User: A tryptophan on a loop marks this site on an MPN domain-containing protein from Nitrospirota, beside a helix bearing both hydrophobic and basic side chains.

Target: MLNIKRSDFEVILAHCRSGLPNEACGMLGGRNGSVEKVYPMRNAKPGPDYYEMDAEEQFRVMKDIRESGFELIGLFHSHPTGQAYPSSVDIAQAYWPGTELPNYPDAVYMIVSLMDRARPVARGFSIEEGRVQEVKLSVI

Starting minibinder: MTLAEEEAELYIEALKLYGEAKALLNRIADKLSEEDFKRIEEMYDKMEDLMFKAIWSRYNPEKAIENLKELIEVEKELLAAMRAA

How does the binder sit?

Reply: Its three helices gather around target W96, and helix 2 also runs along target F59, M62, K63 and R66. The structures are predictions, and every binding outcome is computed from them rather than measured. Replaced residues are always the binder's, and the partners they touch are the target's.

User: The first trial is L15E/D45K/R58Y. L15 touches L101, D45 pairs with R66, and R58 lies against W96, P97 and N103. Is binding impaired?

Reply: Yes, severely in the prediction, with no reliable pose. Charge at a hydrophobic contact and lysine facing R66 are both plausible causes.

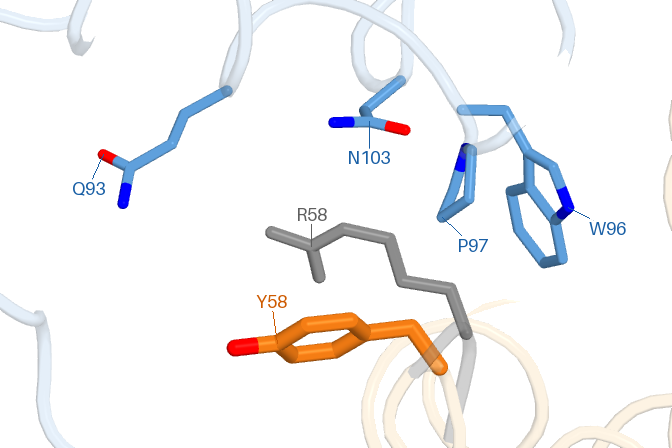
R58Y laid onto the starting pose near target W96, P97 and N103, with the old side chain gray, the new orange and target residues blue. Throughout, dashed lines are the polar contacts of just the one model drawn; the description keeps to bonds found in a majority of the models.

User: On helix 2, E48 touches R66, while W56 contacts D54, A55 and Q58. Does E48Y/W56H favour binding or disfavour it?

Reply: Neither, the prediction suggests. H56 keeps a hydrogen bond to Q58 and Y48 reaches M62, but binder D49 loses its salt bridges, perhaps offsetting the gains.

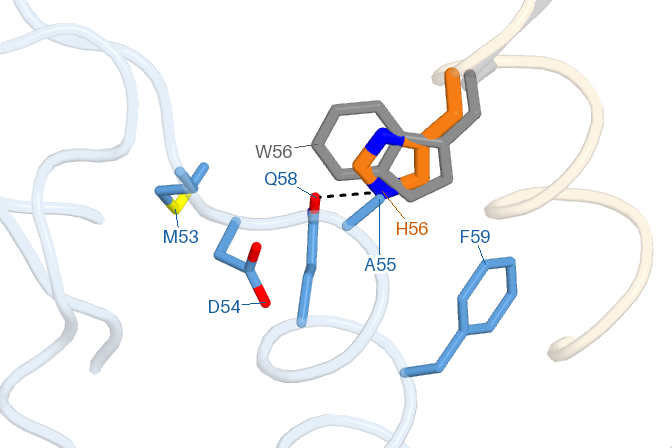
W56H beside target A55 and Q58.

User: A4 on helix 1 has no steady partner, and A54 on helix 2 grazes W96. Characterise the outcome of A4I/A54V.

Reply: Greatly impaired predicted binding. No dependable pose emerges, and the sparse original contacts don't explain why.

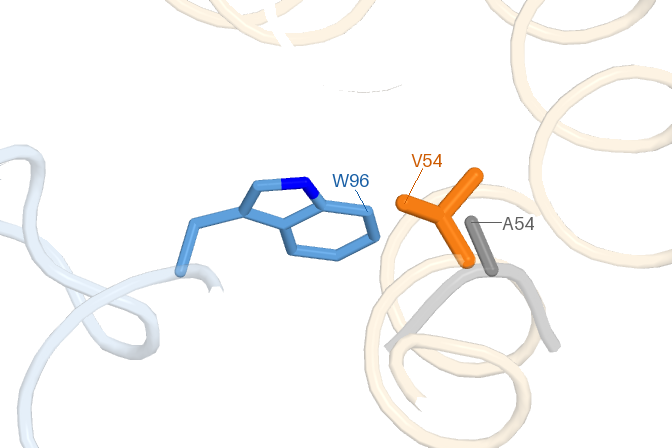
A54V beside target W96.

User: D49 touches F59 and pairs with K63 and R66, while W56 hydrogen-bonds to Q58. Is binding impaired by D49L/W56E?

Reply: Not at all; it's predicted to be greatly enhanced, and this becomes the parent for further replacements. L49 rests against target E56 and F59, while binder E56 hydrogen-bonds to the A55 backbone despite nearby acidic D54. Leucine may suit the F59 ring better than aspartate, though neither replacement is isolated.

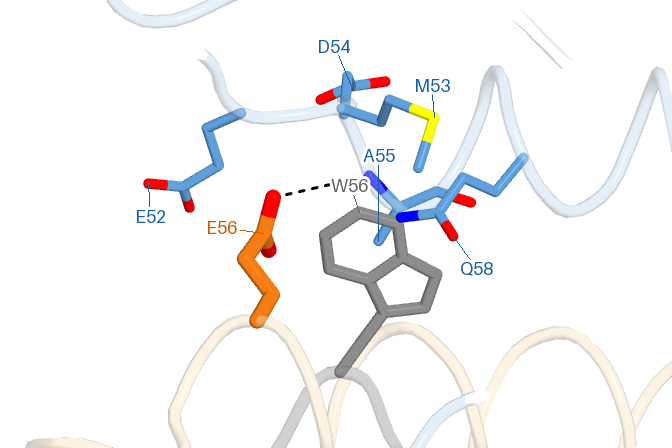
W56E near target D54, A55 and Q58.

User: E41 sits near like-charged E67, L49 touches target E56 and F59, and loop residue Y59 rests on P97. Does E41I/L49Y/Y59G favour binding or disfavour it?

Reply: The prediction strongly disfavours it. Y49 keeps the same partners, but G59 hardly reaches P97, I41 only grazes R66, and binder D45 packs less against K63. Thinner packing at both ends may be responsible.

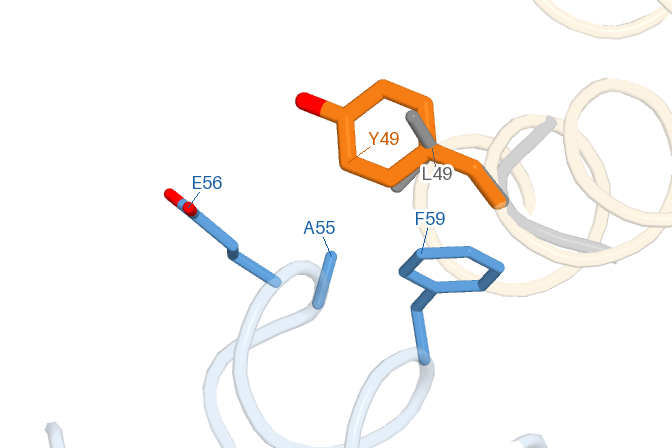
L49Y beside target E56 and F59.

User: F52 nestles among A55, Q58, F59 and M62, and A64 on helix 3 touches W96. Characterise the outcome of F52K/A64L.

Reply: Much weaker predicted binding, without a trustworthy pose. Burying lysine is probably costly, and leucine may crowd W96.

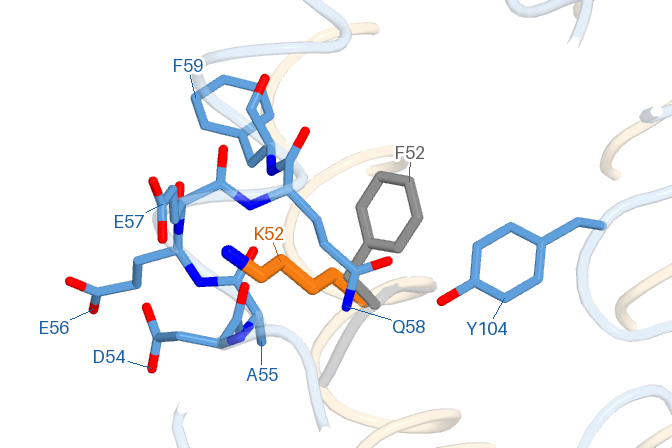
F52K laid onto the parent's pose near target A55, Q58 and F59.

User: D45 pairs with K63 and R66, F52 covers the F59 patch, and binder E56 bonds to A55. Is binding impaired by D45F/F52N/E56Y?

Reply: Yes, the predicted loss is large, and the pose is uncertain. Removing salt bridges and a central hydrophobic side chain together is the likely reason.

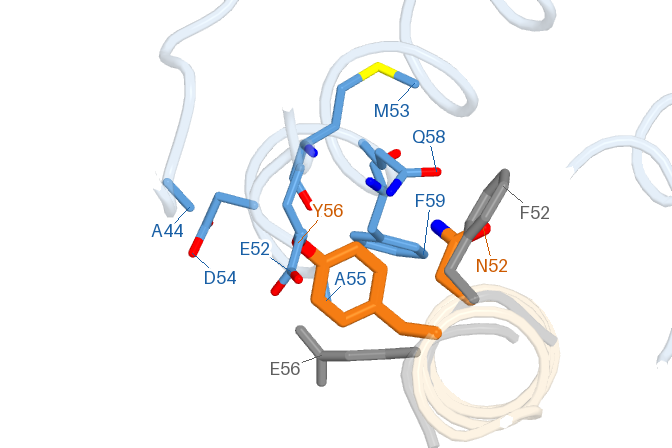
F52N/E56Y near target D54, A55, Q58 and F59.

User: L25 on helix 1 has no steady contact, and F52 touches A55, Q58, F59 and M62. Does L25F/F52M favour binding or disfavour it?

Reply: It favours predicted binding and becomes the parent. F25 reaches R66, while M52 keeps all those partners except M62. An aromatic ring against arginine may help while methionine keeps the centre hydrophobic.

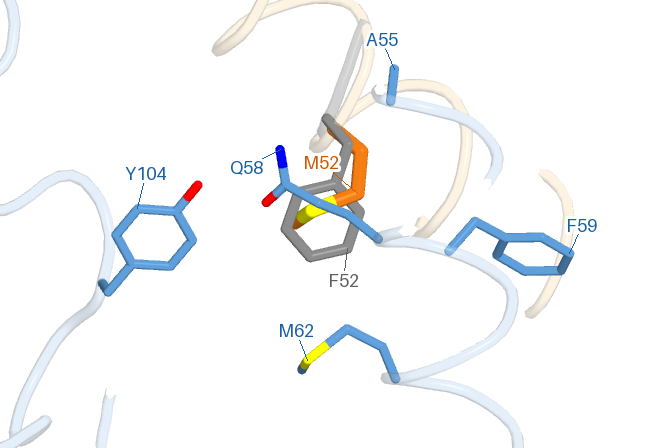
F52M among target A55, Q58, F59 and M62.

User: E7, R58 and A64 all touch W96, with E7 also hydrogen-bonding to it. Characterise the outcome of E7I/R58W/A64I.

Reply: Sharply impaired binding in the prediction. There is no reliable pose to inspect, but these bulky hydrophobic replacements may leave W96 too little room.

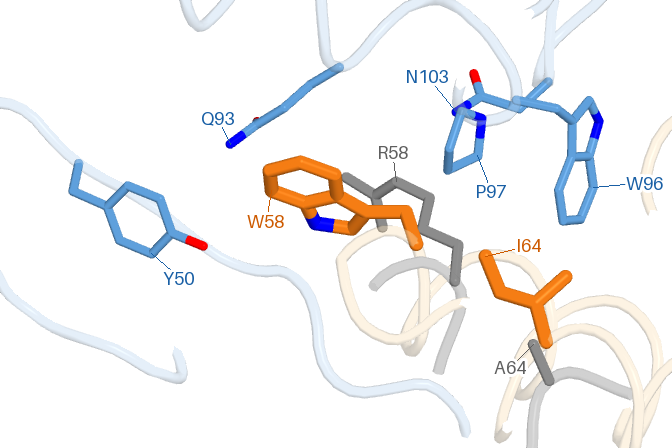
R58W/A64I near target W96, P97 and N103.

User: In this parent, E41 pairs with K63, while E48 pairs with R66 and touches F59. Is binding impaired by E41A/E48M?

Reply: Yes, heavily, as modelled. M48 lies against F59, M62 and K63, but A41 makes no steady contact. Losing both salt bridges probably outweighs the added packing.

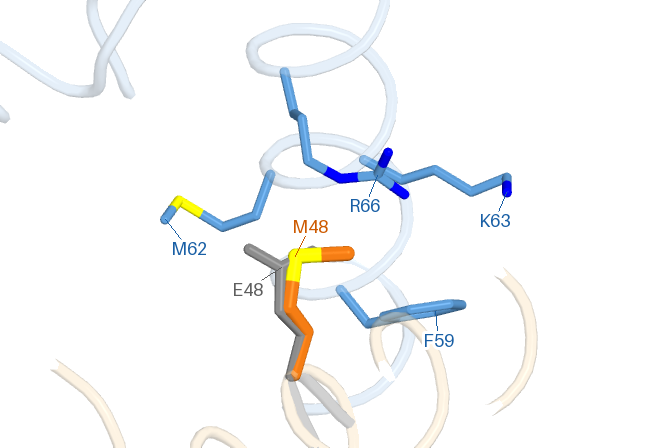
E48M beside target F59, M62, K63 and R66.

User: E7 bonds to W96, F25 touches R66, and M52 meets A55, Q58 and F59. Does E7L/F25E/M52F favour binding or disfavour it?

Reply: It strongly disfavours predicted binding. F52 adds M62 and L7 stays against W96, but E25 leaves R66. Binder Y11, L15 and Y44 also lose contacts, suggesting a looser fit, especially along helix 1.

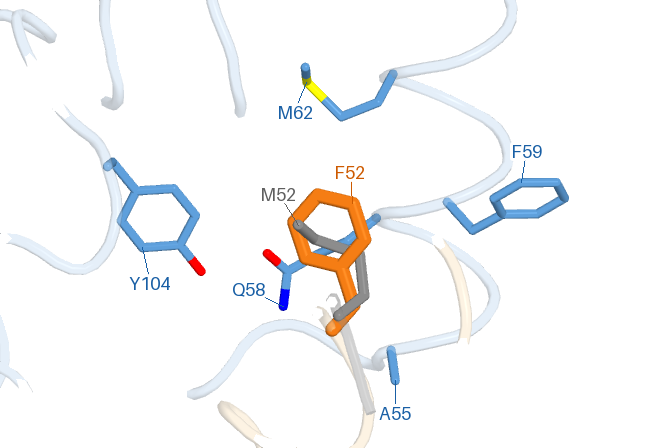
M52F among target Q58, F59, M62 and Y104.

User: F25 rests on R66, and binder E56 bonds to A55 near D54. Characterise the outcome of F25Y/E56Q.

Reply: Essentially unchanged predicted binding, so the parent stays. Y25 keeps R66, and Q56 keeps the backbone bond while adding a hydrogen bond to target E52. The contacts don't explain why this brings no gain.

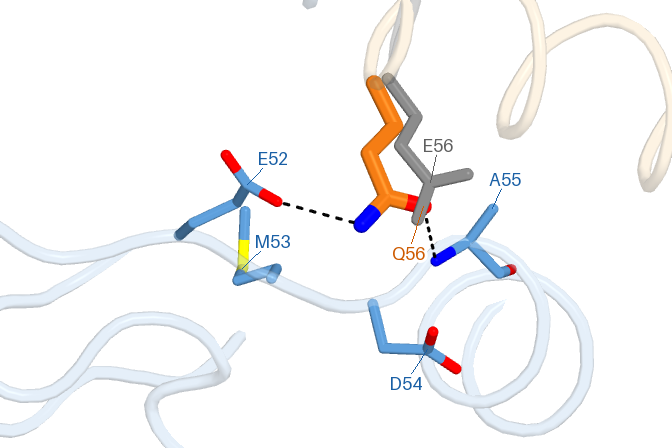
E56Q near target E52, D54 and A55.

User: M52 touches A55, Q58 and F59, and A54 now sits against W96. Is binding impaired by M52Y/A54V?

Reply: Yes, it's predicted to be far weaker. Both keep their partners and Y52 adds M62, but binder E7 loses its hydrogen bond to W96, and binder L15 and I55 lose loop contacts. The extra bulk may shift the fit.

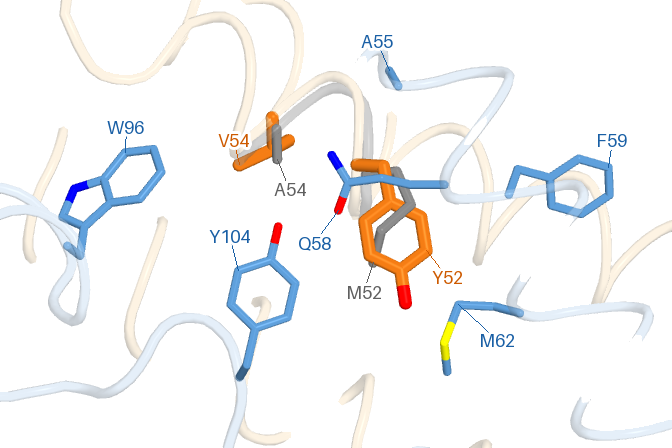
M52Y/A54V near target F59, M62 and W96.

User: E48 contacts F59 and R66, and binder E56 bonds to A55. Does E48L/E56V favour binding or disfavour it?

Reply: Neither, it seems from the prediction, and the parent stands. L48 touches F59 and M62, and V56 touches A55. Hydrophobic packing and less repulsion from D54 may balance the lost polar bonds.

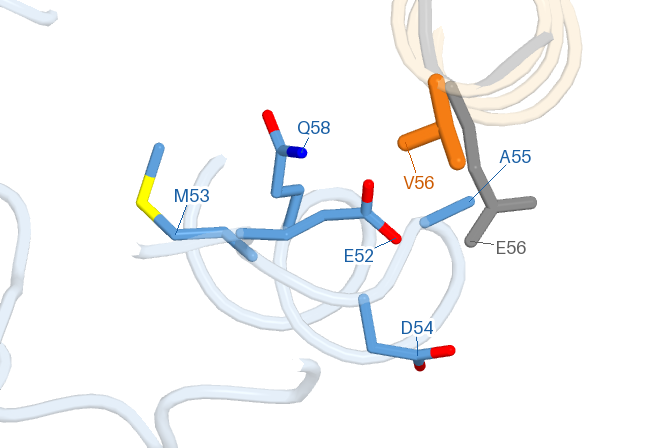
E56V beside target D54 and A55.

User: E7 bonds to W96, I12 on helix 1 touches L101, and M52 lies on the F59 patch. Characterise the outcome of E7A/I12G/M52F.

Reply: Improved predicted binding, making this the parent. A7 and G12 only brush their partners, while F52 adds M62 and Y104. Binder L15 reaches P102, and binder R58 pairs with target E52. M52F also appears in a much poorer variant, so context seems to matter: smaller helix 1 residues may let the binder settle differently.

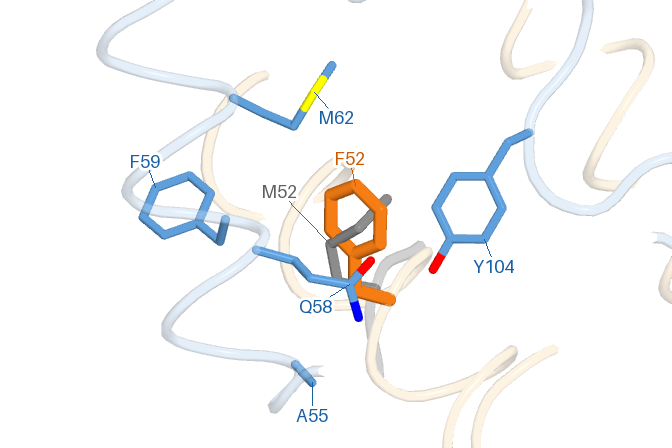
M52F among target A55, F59, M62 and Y104.

User: A7 and A54 graze W96, and L49 touches target E56 and F59. Is binding impaired by A7M/L49E/A54I?

Reply: Yes, by a wide computed margin. M7 and I54 both meet W96, but E49 keeps only F59 and binder R58 loses its salt bridge. Crowding at the tryptophan and repulsion from target E56 could each contribute.

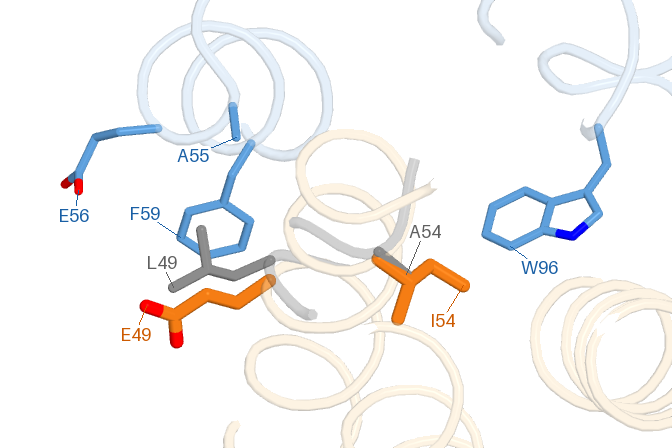
L49E/A54I near target E56, F59 and W96.

User: E41 pairs with K63 and R66, while R58 pairs with target E52 and touches W96 and P97. Does E41D/R58V favour binding or disfavour it?

Reply: The prediction disfavours it. D41 keeps both salt bridges, whereas V58 retains packing but cannot pair with E52, and binder L15 leaves P102. Those losses may explain the decline.

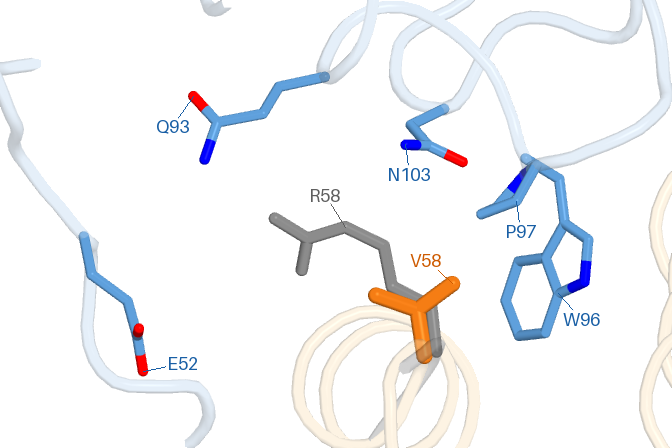
R58V near target E52, W96 and P97.

User: Which design is best overall?

Reply: The one carrying E7A/I12G/L25F/D49L/W56E, with F52 restored. It is predicted to bind far better than the start, with a confidently modelled interface.

Final sequence: MTLAEEAAELYGEALKLYGEAKALFNRIADKLSEEDFKRIEEMYDKMELLMFKAIESRYNPEKAIENLKELIEVEKELLAAMRAA

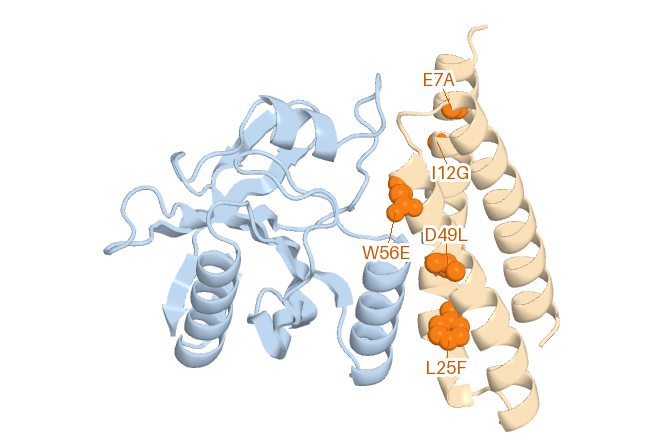
The final complex, with the target pale blue, the binder pale orange and side chains differing from the start as orange spheres.

User: What does this target want from a binder?

Reply: The predictions favour a hydrophobic centre, with phenylalanine or methionine at binder position 52 and leucine at 49 against target F59. Beside it, acids at 41, 45 and 48 meet the basic K63 and R66 patch, and an aromatic at 25 rests on R66. Binder Y11, L15, I55, R58, Y59, A64 and L68 hold the W96 loop, with arginine at 58 also reaching target E52. Positions 48 and 56 accept varied side chains.

The predictions disfavour bulky hydrophobic replacements at 7, 54 and 64 around W96, lysine, asparagine or tyrosine at 52, and losing R58 or the acids at 41 and 45. Every trial combines replacements, so these single-position preferences remain inferences.